# Shaping a minibinder for archaeal ribosomal protein uL29

The target was the archaeal large ribosomal subunit protein uL29.

Target sequence: MKSKELRDLNNADLQNKLKELKKELMQDYSQISTGTPPKSPGMLKQRKKTIAKILTITNSRKLEKEAEDKQ

Starting binder: SEAARRYERFRRLIEESGGSSSAFVERVRREVESGIDPADVFDDLDRVSRDDALQAGRIVLKRNEDDEEAREVIVDVFLDAVEQ

All structures and binding effects described here were predicted by computation, and none were measured.

## The binder's loops and F42

Round 1 made the replacement D67S in a binder loop, where D67 had rested against target N59 and hydrogen-bonded to it. The variant ranked level with the starting design, which remained the baseline. Serine made no lasting target contact, suggesting that the link from D67 was dispensable.

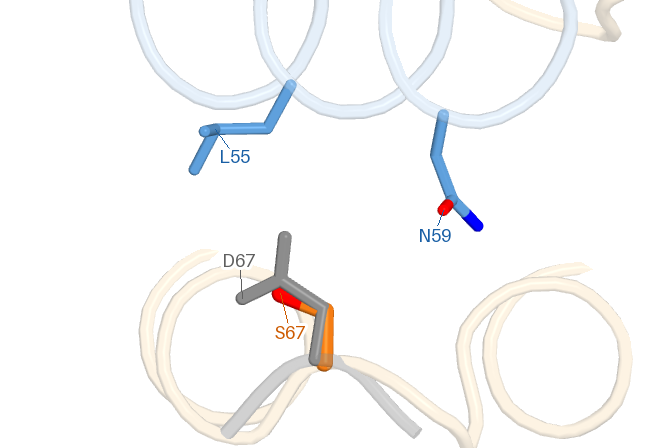
D67S near target L55 and N59, with the old side chain in gray, the new one in orange and target residues in blue. These views use one predicted model apiece and draw its polar contacts as dashes; the description keeps to bonds found in a majority of the models.

Round 2 combined D37L and D67E. Loop residue D37 had touched target R7 and I57, forming a salt bridge with R7, while D67 had held target N59. The pair ranked lower. E67 reached target K62, and L37 met target T56 and R7, the latter through a backbone hydrogen bond. Both binder salt bridges to R7, from D37 and D40, disappeared, a plausible cause of the decline.

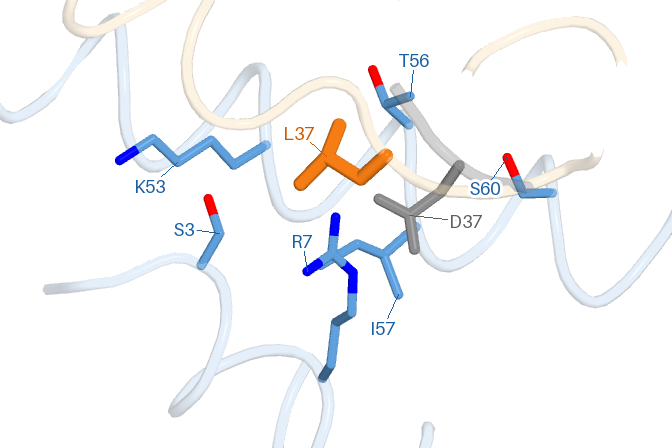
D37L beside target R7, T56 and I57.

Round 3 tried F42M in helix 3, where the phenylalanine had lain against target A52 and K53. The ranking hardly moved. Methionine kept both contacts and added target K49, so another large hydrophobic side chain apparently could stand in for the ring.

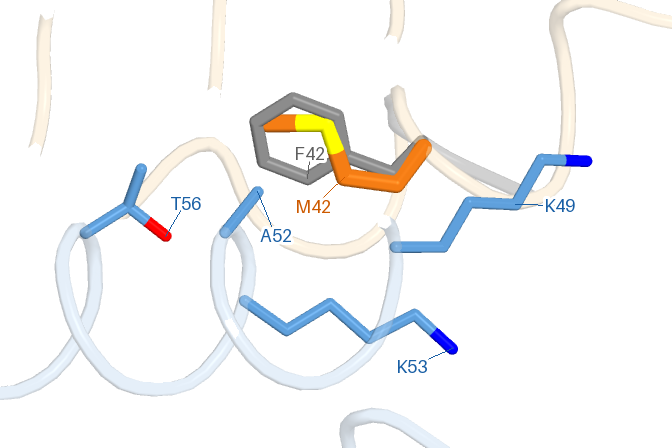
F42M facing target K49, A52 and K53.

Round 4 paired D37L with I74W. D37 had bridged to target R7, while I74, in helix 5, had only grazed target A52 and T56. The calculation disfavored the combination. W74 leaned on and hydrogen-bonded to both neighbors, but the salt bridges to R7 vanished again, which may have outweighed those gains.

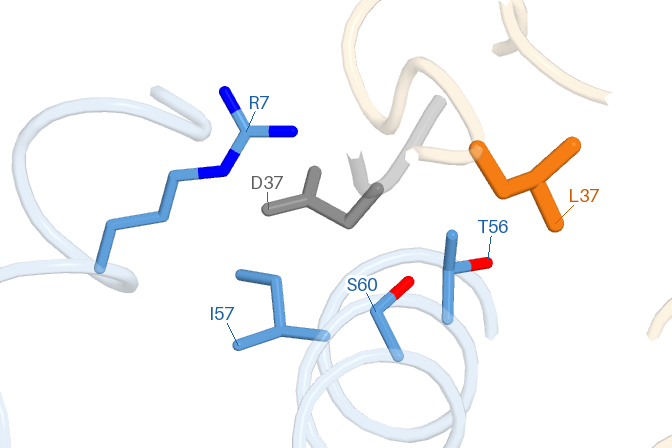
D37L with target R7, T56, I57 and S60.

## The contact faces of helices 3 and 5

In round 5, E69V replaced a helix 5 glutamate that had paired with target K22 and touched target L55. This design ranked lower. Valine scarcely reached K22, and binder D67 let go of target N59. A short, uncharged side chain probably could not make up for the lost salt bridge.

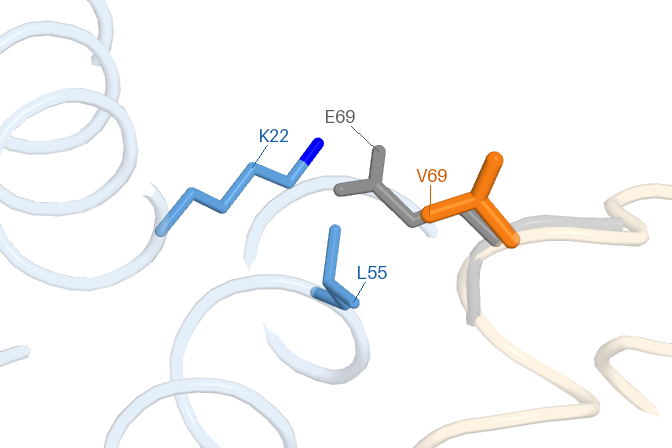
E69V near target K22 and L55.

Round 6 introduced A39Q and N64T. In helix 3, A39 had nestled against target K53 and I57, its backbone hydrogen-bonded to target S3; in helix 4, N64 had hydrogen-bonded to target N59. The result fell below the baseline. Q39 gained contacts around target S3 and R7, but binder P38 left target T56, and neither T64 nor D67 hydrogen-bonded to N59. Either replacement could have been responsible.

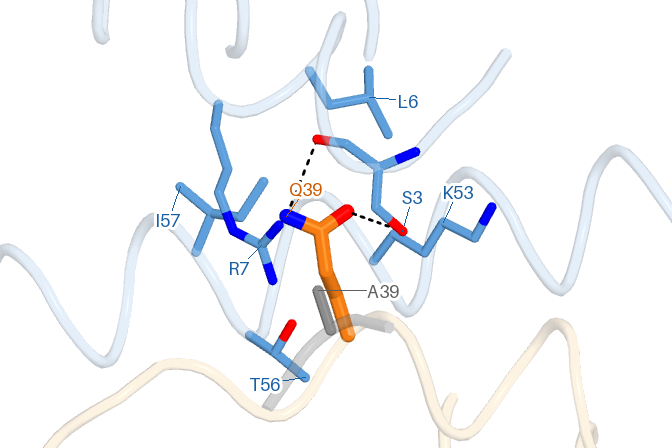
A39Q among target S3, R7, K53 and I57.

Round 7 brought D40G and F42N. D40 had made a hydrogen bond to target S3 and a salt bridge to R7, and F42 had covered target A52 and K53. The calculation strongly disfavored this variant. It could not be placed reliably on the target, leaving its contacts unknown. Removing a charge and a hydrophobic anchor together may have undermined helix 3.

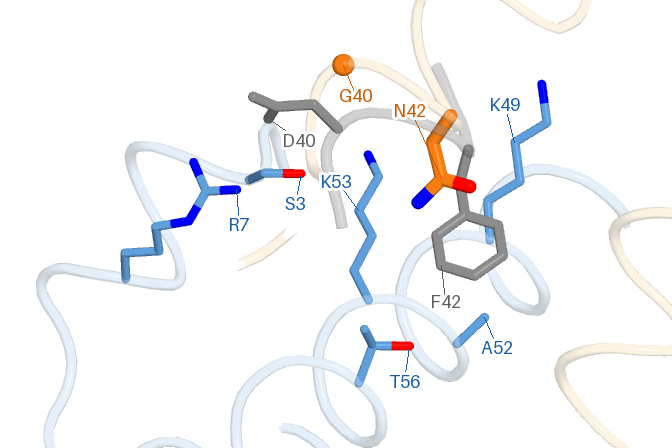
F42N and D40G laid onto the earlier design's pose, near target S3, R7, A52 and K53.

Round 8 tested D37Y with V73D. D37 had engaged target R7 and I57, and V73, in helix 5, had sat against target I51 and A52. The design ranked far lower. Y37 touched target S60 instead, while D73 bridged to target K22 and lay against I51 and L55. Likely costs were the lost bridge to R7 and a charge placed against hydrophobic surface.

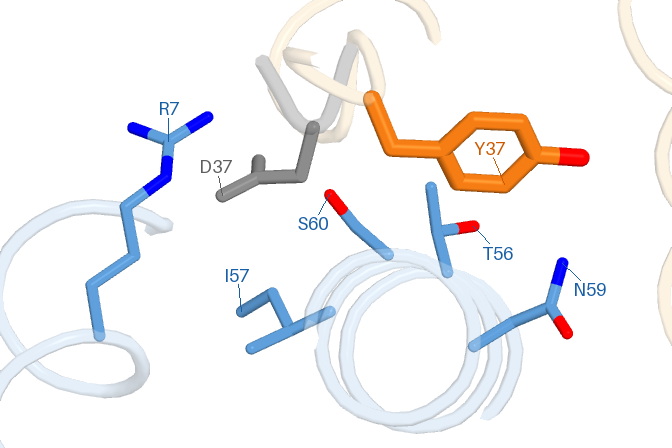
D37Y near target R7, I57 and S60.

Round 9 made V73A alone, shortening the side chain that had met target I51 and A52. It ranked higher and became the baseline. A73 touched only A52, and binder D67 lost its hydrogen bond to target N59. These contacts did not explain the gain, though a small, nonpolar residue may have let the helices settle together more comfortably.

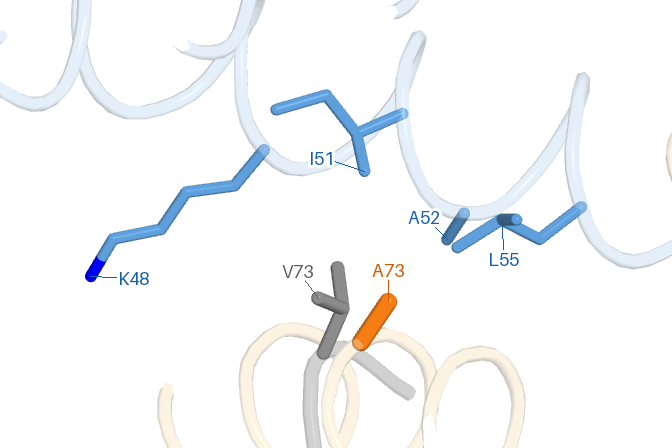
V73A opposite target I51, A52 and L55.

With A73 carried forward, round 10 added A39W and A70I. The alanines had contacted target S3, K53 and I57, and target L55, respectively. The ranking dropped steeply. W39 spread over target S3, R7 and I57, and I70 reached target N59, but binder D37 lost its bridge to R7 and D40 its hydrogen bond to S3. The added bulk probably displaced these polar neighbors.

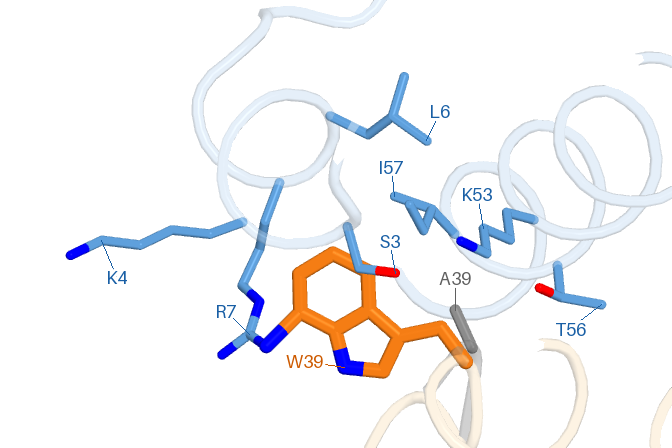
A39W among target S3, R7, K53 and I57.

## Helix 1 and the loop beside target N59

Round 11 made R11L in helix 1, where the arginine had no persistent target partner. The calculation showed no clear preference. Leucine also stayed off the target, the likely reason, and the baseline was kept.

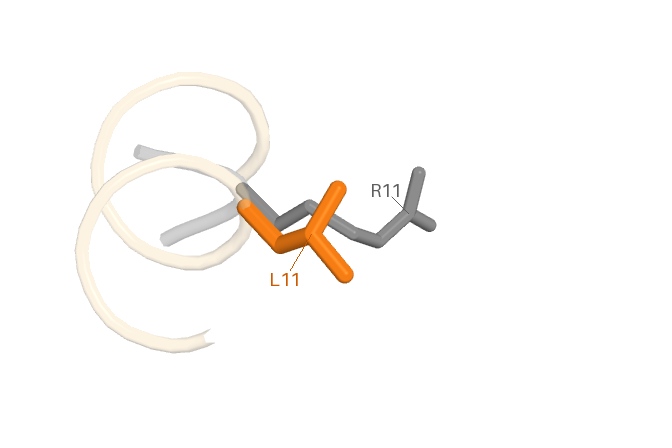
R11L, with no target residue close enough to be drawn.

Round 12 revisited D67S, now that D67 merely rested on target N59. It ranked about even and was not adopted. Serine only brushed N59, while binder D66 picked up a salt bridge to target K62, perhaps in compensation.

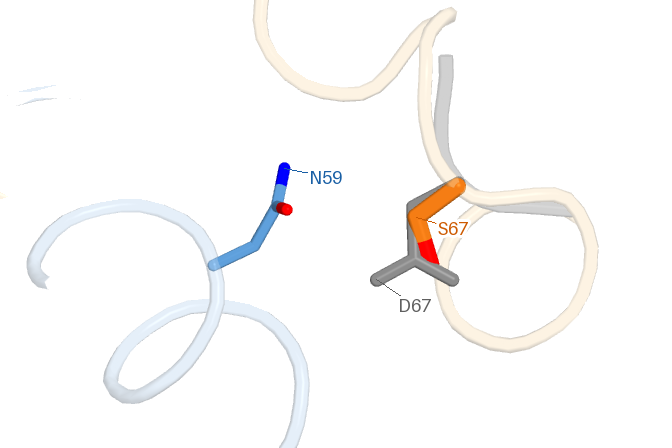
D67S beside target N59.

Round 13 combined Y7A in helix 1 with D66N in the loop. Neither original residue had consistently touched the target. The calculation favored the pair, and both joined A73 in the baseline. A7 remained out of contact, whereas N66 hydrogen-bonded to target N59. That bond between polar residues offered a plausible explanation, but neither replacement was tested alone.

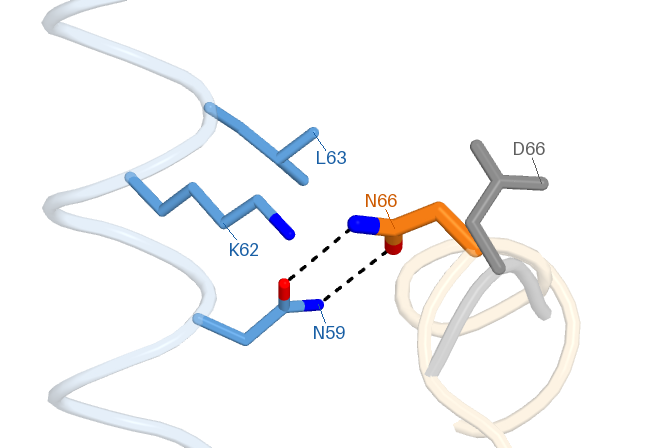
D66N near target N59, K62 and L63.

## In and around helix 3

Round 14 joined F10L, at a helix 1 position off the interface, with D40G, which removed the side chain bonded to target S3 and R7. The rank was essentially unchanged, and the baseline stood. L10 found no partner and G40 made only glancing contact. New packing of binder D37, A39 and D43 against target R7, T56 and K2, respectively, may have offset the loss.

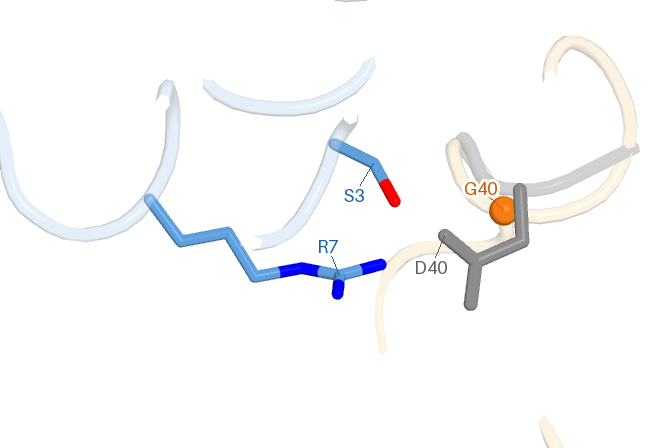
D40G next to target S3 and R7.

Round 15 tried G57A in helix 4, where glycine had made no regular target contact. The variant ranked lower. Alanine made none either, so the interface offered no explanation; the added methyl group might have strained the binder's own fold.

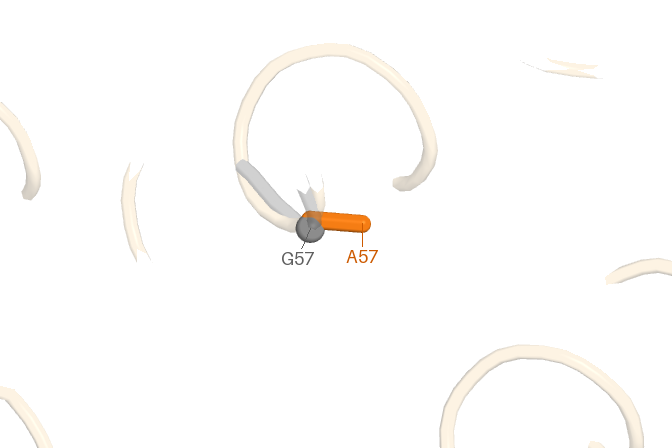
G57A, with no target residue near enough to show.

In round 16, F42V replaced the ring that by then spanned target K49, A52 and K53. It was disfavored. Valine kept K49 and K53 but missed A52, and binder R63 parted from target L63. Since the longer methionine had been tolerated, reach seemed to matter more than aromaticity.

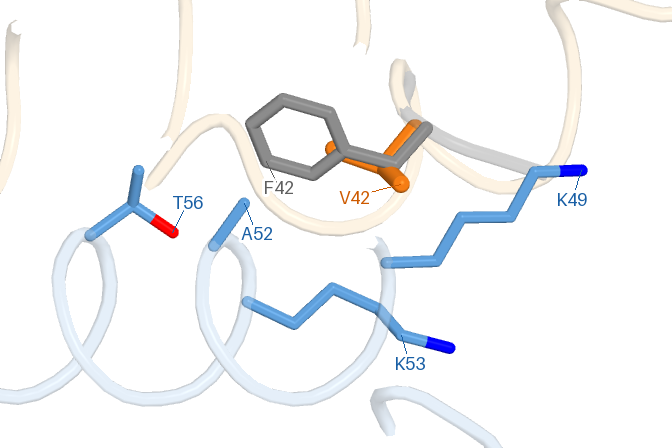
F42V facing target K49, A52 and K53.

Round 17 coupled D40G with L45I. D40 had held target S3 and R7, while L45 had lacked a stable partner. The design ranked alongside the baseline and was not retained. G40 barely reached the target, but I45 met target K49 and binder D37 added a backbone hydrogen bond to R7, possibly compensating. With D40G tolerated in two pairings, F42N looked the likelier cause of round 7's drop, though it was never isolated.

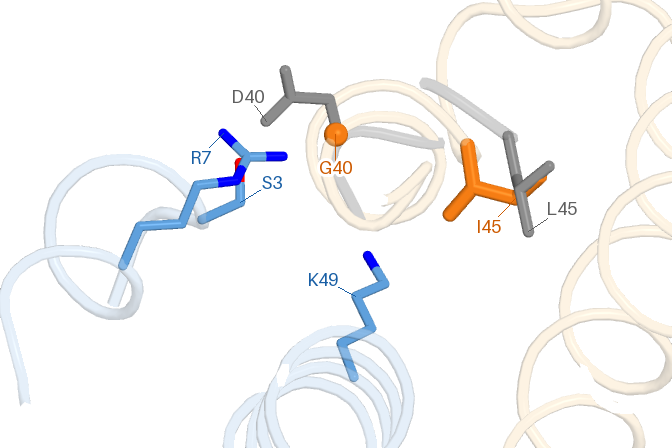
D40G and L45I with target S3, R7 and K49.

## The interface as a whole

The best design came from round 13. It carried Y7A, D66N and V73A, ranked far higher than the start, and had a confidently predicted interface.

Final binder: SEAARRAERFRRLIEESGGSSSAFVERVRREVESGIDPADVFDDLDRVSRDDALQAGRIVLKRNENDEEAREAIVDVFLDAVEQ

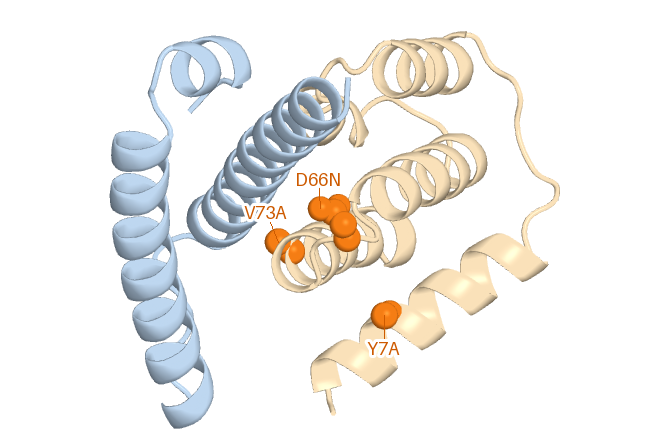
The whole final complex, with the target in pale blue, the binder in pale orange and side chains that differ from the start as orange spheres.

The predictions favored a binder that met this target's positive charges with acidic side chains. Binder D37 and D40 paired with target R7, D43 with K53, D46 with K45 and K49, E69 with K22, and D76 and D80 with K48. Every variant lacking D37 or E69 ranked lower, although D37 was never replaced alone. D40 appeared more expendable, and the rest of these acids went untested. Near target N59, the favored design offered hydrogen bonds from binder N64 and N66, while position 67 tolerated serine.

Between the charges, the calculation preferred a long hydrophobic side chain at binder position 42, able to reach target A52, and a small nonpolar one at 73. It also favored keeping G57 and, on the evidence of paired replacements, A39 and A70. The predictions argued against shortening residue 42, putting a charge at 73, trading the acids at 37 and 69 for hydrophobic residues, or adding bulk where alanine already fitted.